The target is a tetratricopeptide repeat protein from Flammeovirgaceae.

Target sequence: MNNEKKLKINELFGQLKQVTDQEQIKEIESTILSLWLHSDNTSIEGLMAEGMEQMKESQYTEALDTFGRVIKMDPLYVEGWNKRAIVYYLRGEFKRAMNDIQRALIIEPRHFAAMSGMANIYREVLAYKRALGVLERMTQISPHRQTLDEQIRALKEKI

Starting binder sequence: SEIERIAEEIEEAFEAYFDVDPDDKKERKRLFKRIRDLFKQLFKASGADMESFVEGMQTFLEL

Co-folded model of the target and the binder:
Amino acid sequence: MNNEKKLKINELFGQLKQVTDQEQIKEIESTILSLWLHSDNTSIEGLMAEGMEQMKESQYTEALDTFGRVIKMDPLYVEGWNKRAIVYYLRGEFKRAMNDIQRALIIEPRHFAAMSGMANIYREVLAYKRALGVLERMTQISPHRQTLDEQIRALKEKI
Amino acid sequence: SEIERIAEEIEEAFEAYFDVDPDDKKERKRLFKRIRDLFKQLFKASGADMESFVEGMQTFLEL
Repeated sequence: MNNEKKLKINELFGQLKQVTDQEQIKEIESTILSLWLHSDNTSIEGLMAEGMEQMKESQYTEALDTFGRVIKMDPLYVEGWNKRAIVYYLRGEFKRAMNDIQRALIIEPRHFAAMSGMANIYREVLAYKRALGVLERMTQISPHRQTLDEQIRALKEKI
Repeated sequence: SEIERIAEEIEEAFEAYFDVDPDDKKERKRLFKRIRDLFKQLFKASGADMESFVEGMQTFLEL
């Protein structure tokens, strides 16, 4: 990821600390996701589009292969790991999903979509204290997103 | 390629790390060091900055 893109993403995370309007927060988060998804490598762009279409059509075996090829081409491209984790999650393969999520978070510690996946997996396996820890980390990144407060309250009722 | 090899080794190391007996502290520490070294190699081979590598490994330890 080049320095200009890093600076833009840092600016957007700074805005998440200030903005309280829920629609603006969603737009900022969507912009960050789009910046992570973009690659200057046209082969990666094509494979990502193919894998995402395969996911949409529930062609999970094909999607795993497609995202695996992206990862081998550029293991620092965080969306390869994040998308493959989603496919593993949809298949109920939580161990493999968690492995890919953790690789994504080593590459991008503020990857809130990957963190959401991690919290979802912890909830599925009844590890509520660990899920709460992830949600609390997410509030450090996006402190004004009201859905996080709702999720934290609901989770505390199960502990 | 070197990048592809490192990526495959990372996948293998993670599988081993999550399969290890949680009470086997020596093996868990050895596998953590291997993961750290593989990501260090990856950041270097890809021209990524080492501050990002340190931050990423800290996040892995915390979560």

All structures and effects on binding described here are computer predictions, not measurements.

## Design 1: Positions 11 and 42

With E11D + L42F, predicted affinity fell sharply. In the template (the best binder so far), E11 contacted target W81 and R103 and formed a salt bridge with R84, while L42 rested against target P75 and L76. The variant could not be placed reliably, leaving the shorter acid and the bulkier ring both under suspicion.

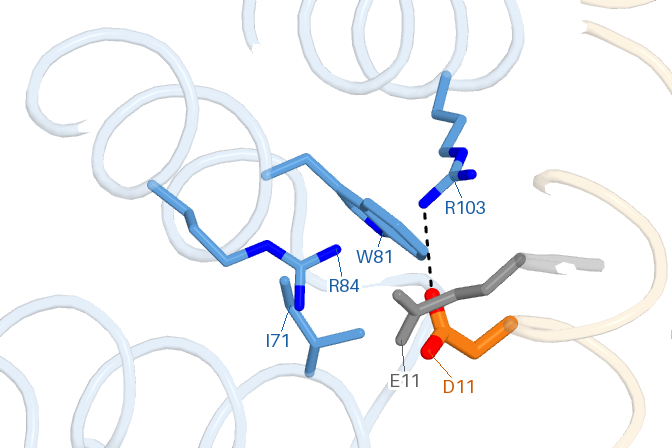
E11D near target W81, R84 and R103, with the old side chain gray, the new one orange and target residues blue. Here and below, any dashes link polar atoms that lie close in one sampled model; the text follows the consensus of the predictions, so the two can differ.

## Design 2: Positions 14, 15 and 55

F14L + E15D + E55Q was predicted to be very damaging. F14 had lain against target R103 and I106, E55 against P109, and E15 had only grazed N99. Losing the broad aromatic face may have mattered, but the new binding mode was too uncertain to tell.

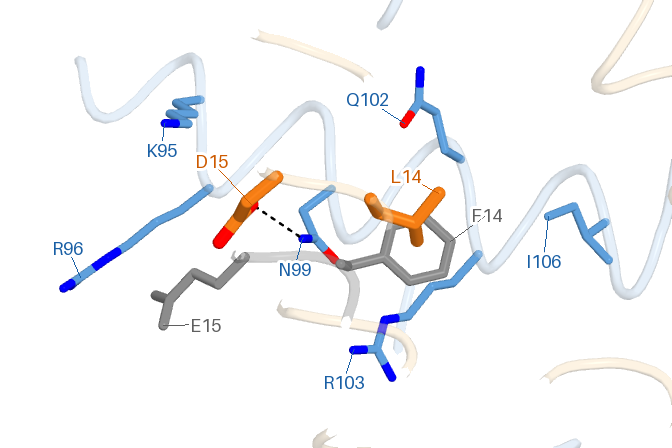
F14L and E15D with target N99, R103 and I106.

## Design 3: Position 56

G56W alone lowered predicted affinity steeply. The glycine had just brushed target L105, I106 and P109. No dependable complex emerged, but a plausible inference is that the helix lies too close here to fit a tryptophan.

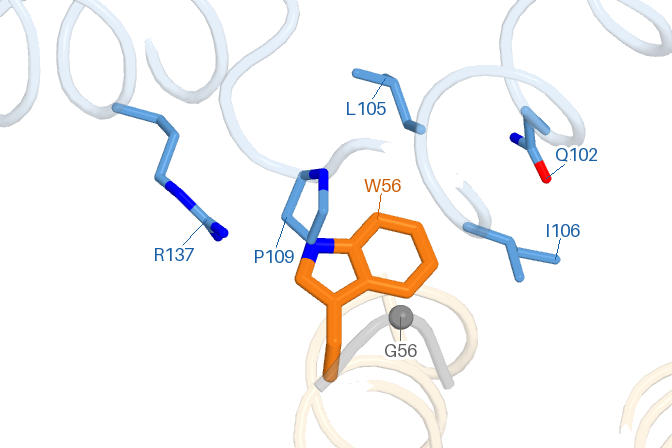
G56W overlaid on the template's pose, near target L105, I106 and P109.

## Design 4: Positions 7, 48 and 62

Predicted affinity dropped heavily with A7F + A48F + E62Q. A7 had sat against target P75, A48 at the edge of L76, and E62 in a salt bridge with R137. Crowding or the lost charge could be responsible; the variant's placement was unresolved.

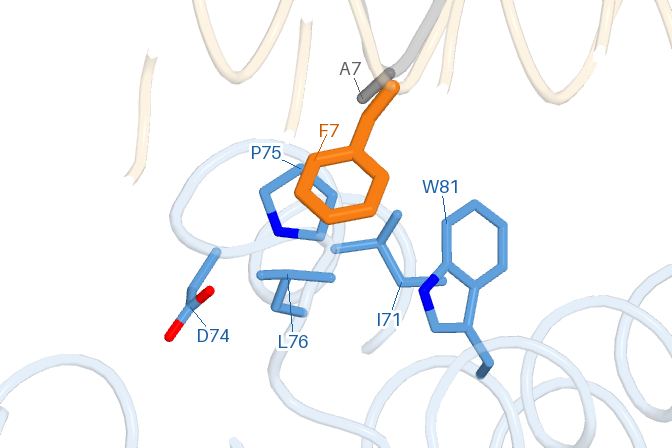
A7F overlaid on the template's pose, near target P75, L76 and W81.

## Design 5: Position 62

E62R was predicted to be damaging. It replaced the acidic partner of target R137 with another positive charge. Repulsion is a likely explanation, although the new contacts could not be established.

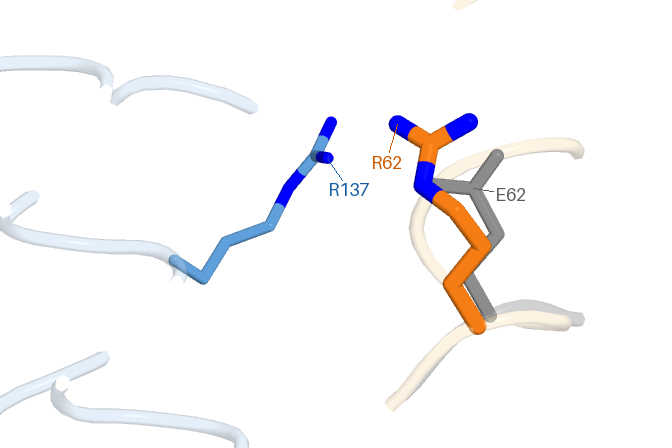
E62R beside target R137.

## Design 6: Positions 15, 19 and 57

E15A + D19L + M57V caused a large fall in predicted affinity. It removed E15's slight contact with target N99 and D19's salt bridge to K95, and shortened the side chain that had met I106. With the complex poorly defined, no single cause stood out.

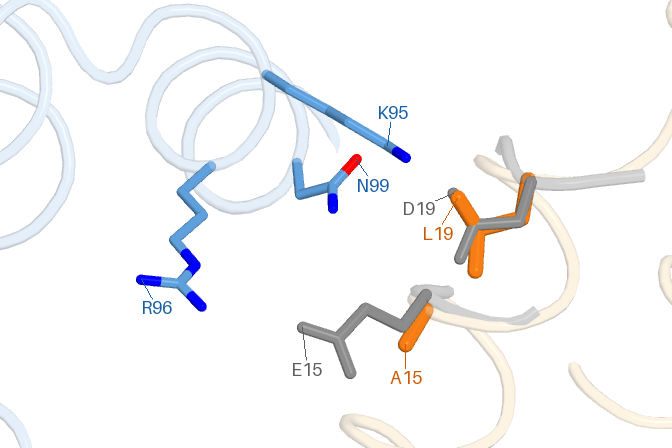
D19L and E15A overlaid on the template's pose, near target K95, R96 and N99.

## Design 7: Positions 8, 14 and 56

E8K + F14L + G56A was also predicted to be highly damaging. It reversed the charge paired with target K72, removed the ring against R103 and I106, and added a methyl near L105 and P109. The binder's position was again uncertain. F14L had now appeared in two poor designs, though never alone.

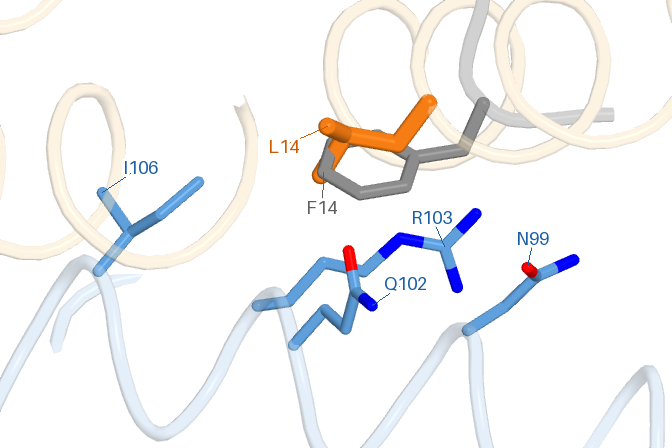
F14L overlaid on the template's pose, near target Q102, R103 and I106.

## Design 8: Positions 18, 55 and 63

For F18I + E55K + L63A, predicted affinity was far lower. F18 had covered target N99 and Q102, E55 had touched P109, and L63 had reached M118. Smaller side chains at 18 and 63 may have sacrificed packing, but there was no trustworthy arrangement to confirm it.

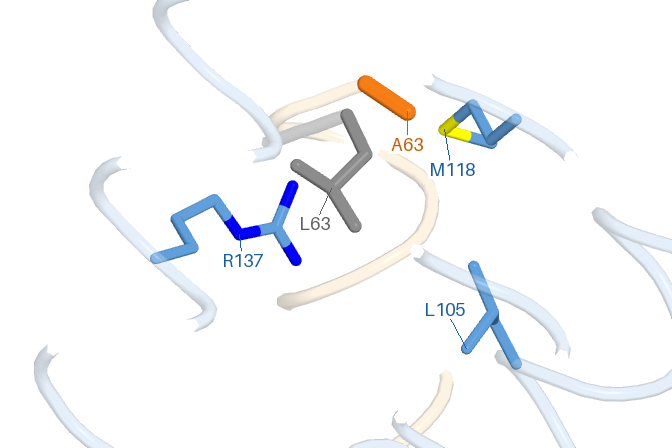
L63A with target L105, M118 and R137.

## Design 9: Position 39

F39Y raised predicted affinity and became the template. The phenylalanine had leaned on target R103 and I106; tyrosine kept the I106 contact and hydrogen-bonded to R103. The added hydroxyl probably suits this boundary between hydrophobic and charged surface.

Elsewhere, binder E11 gained a salt bridge to target R103, and L63's backbone a hydrogen bond to target Y122. Binder E4 and E8 lost contact with target K72, as did E11 with target W81.

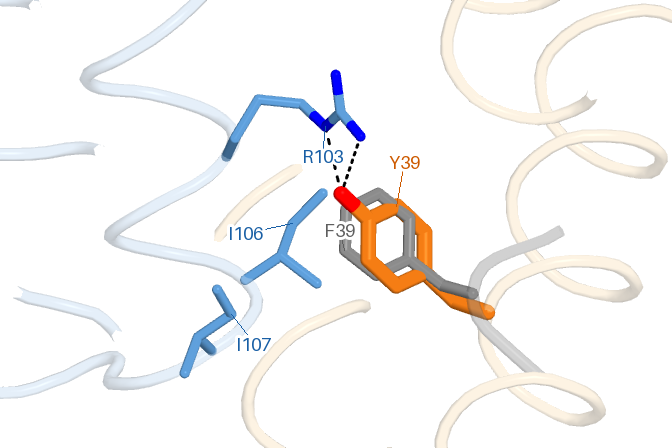
F39Y with target R103, I106 and I107.

## Design 10: Positions 42 and 63

L42F + L63K sent predicted affinity far below the template's. L42 had contacted target P75 and L76, while L63 nestled against M118 and V134. A ring might crowd the first site, and a charge might suit the second poorly. Neither idea could be checked, since the binder found no convincing position.

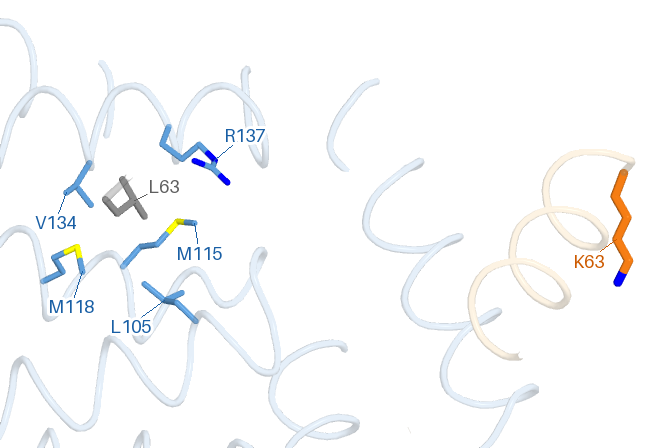
L63K overlaid on the template's pose, near target M118, V134 and R137.

## Design 11: Positions 39 and 42

Y39F + L42I was predicted to be strongly damaging. Phenylalanine still touched target I106, but the hydrogen bond to R103 disappeared, along with binder E11's salt bridge to it. Isoleucine kept target P75 but lost L76, perhaps because it branches closer to the backbone. Both losses may have contributed.

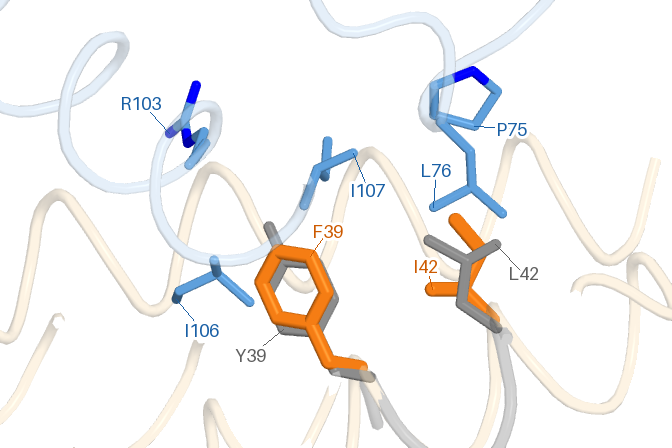
Y39F and L42I with target P75, L76, R103 and I106.

## Design 12: Position 52

Predicted affinity rose with S52Q, which was carried forward. Serine had scarcely reached target I106, whereas glutamine hydrogen-bonded to E108 and lay against P109. Its extra length apparently brought this target loop within reach. Binder F14 also picked up target Q102, and binder E51 formed a salt bridge with target K6.

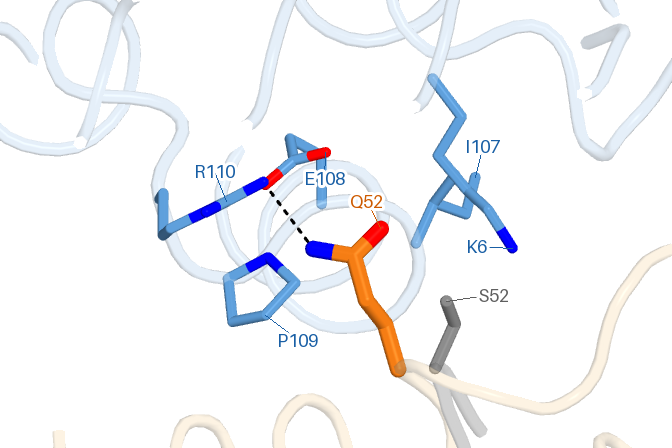
S52Q with target K6, E108 and P109.

## Design 13: Positions 43 and 62

F43Y + E62D was predicted to be advantageous, and both mutations entered the template. Tyrosine stayed against target L76, and aspartate preserved the salt bridge with R137, while binder F14 lost target Q102. These contacts do not explain the gain.

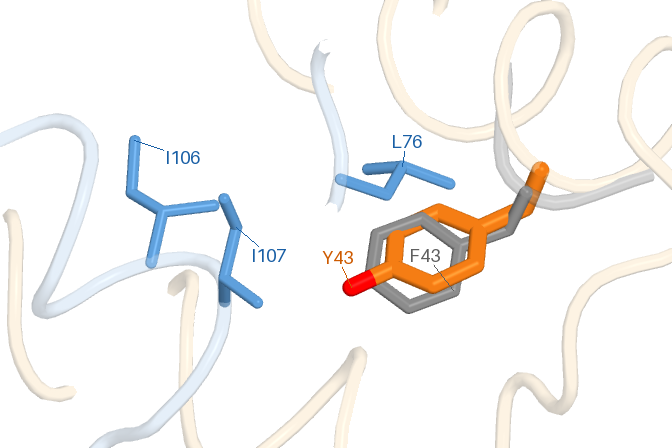
F43Y with target L76, I106 and I107.

## Design 14: Positions 11, 53 and 59

E11D + F53L + T59V increased predicted affinity, and all three were kept. D11 retained the salt bridge to target R103. L53 lightly touched I106, where phenylalanine had made no lasting contact. Valine gave up threonine's hydrogen bond and packing with target R137, kept P109 and added L105.

Trading a hydroxyl for a methyl may suit that hydrophobic patch, though no mutation can be credited individually. E11D's presence here casts more suspicion on L42F in design 1, albeit on a different template.

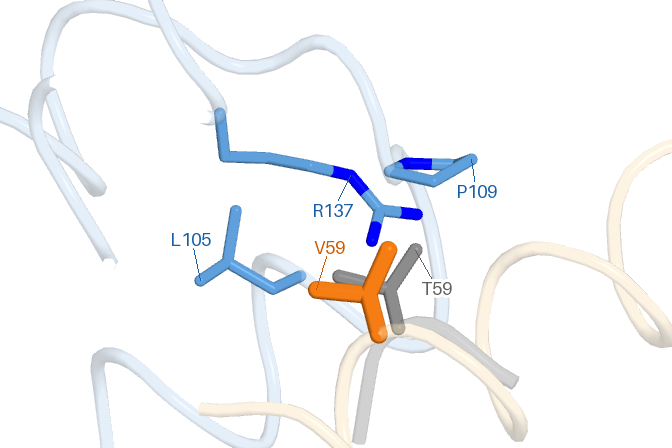
T59V with target L105, P109 and R137.

## Design 15: Position 63

L63F was predicted to be tolerated, with essentially no change, so the template stayed. Like leucine, phenylalanine met target M118 and V134 and hydrogen-bonded to Y122 through its backbone. It also reached R137, without evident benefit.

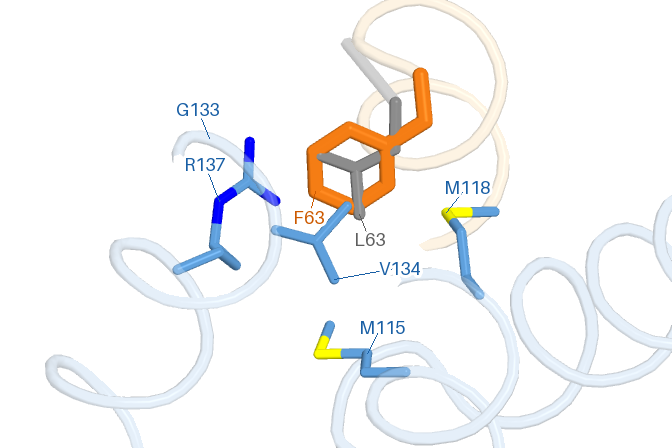
L63F with target M118, V134 and R137.

## Design 16: Position 63

L63M left predicted affinity about level and was not adopted. Methionine preserved leucine's contacts and extended to target M115 and R137. This site seems to accept several sizeable hydrophobic side chains without rewarding extra reach.

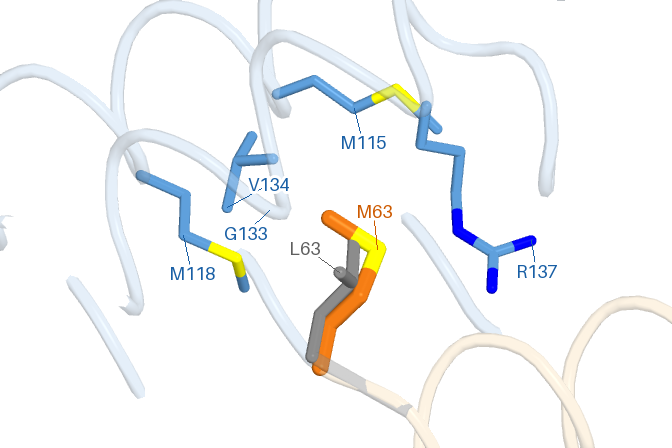
L63M with target M115, M118, V134 and R137.

## What the target favors

The best binder was design 14, carrying E11D + F39Y + F43Y + S52Q + F53L + T59V + E62D. Its interface was modelled with confidence, and its predicted affinity was far above the starting binder's.

Final sequence: SEIERIAEEIDEAFEAYFDVDPDDKKERKRLFKRIRDLYKQLYKASGADMEQLVEGMQVFLDL

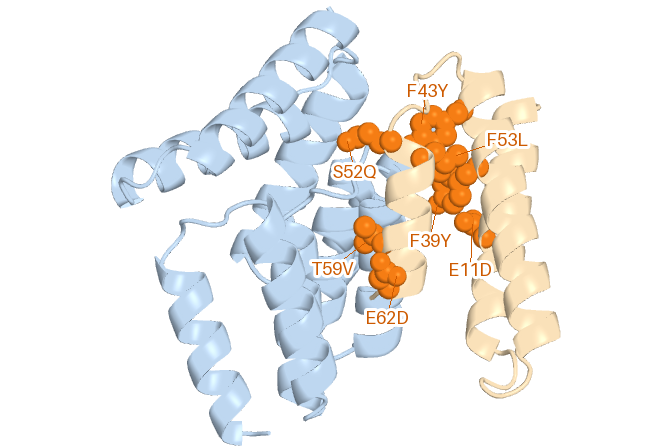
The final complex, with the target pale blue, the binder pale orange and mutated side chains as orange spheres.

The predictions favor hydrophobic cover around target I106, supplied by binder F14, Y39, M57 and F60, with F18 nearby on target N99 and Q102. Binder I3, A7, L42 and Y43 cover the target's P75–L76 loop, and V59 meets target L105 and P109. At binder position 63, leucine, phenylalanine and methionine are comparable against target M118 and V134.

Around this packing, they favor matched polar partners: binder Y39 and an acid at 11 for target R103, Q52 for target E108, an acid at 62 for target R137, and D49 and E51 for target K6.

The clearest things to avoid in the binder are tryptophan at 56 and arginine at 62, each predicted to be damaging alone. Replacing F14 or L42, or putting alanine or lysine at 63, also looks risky, though those mutations were only tried in combinations.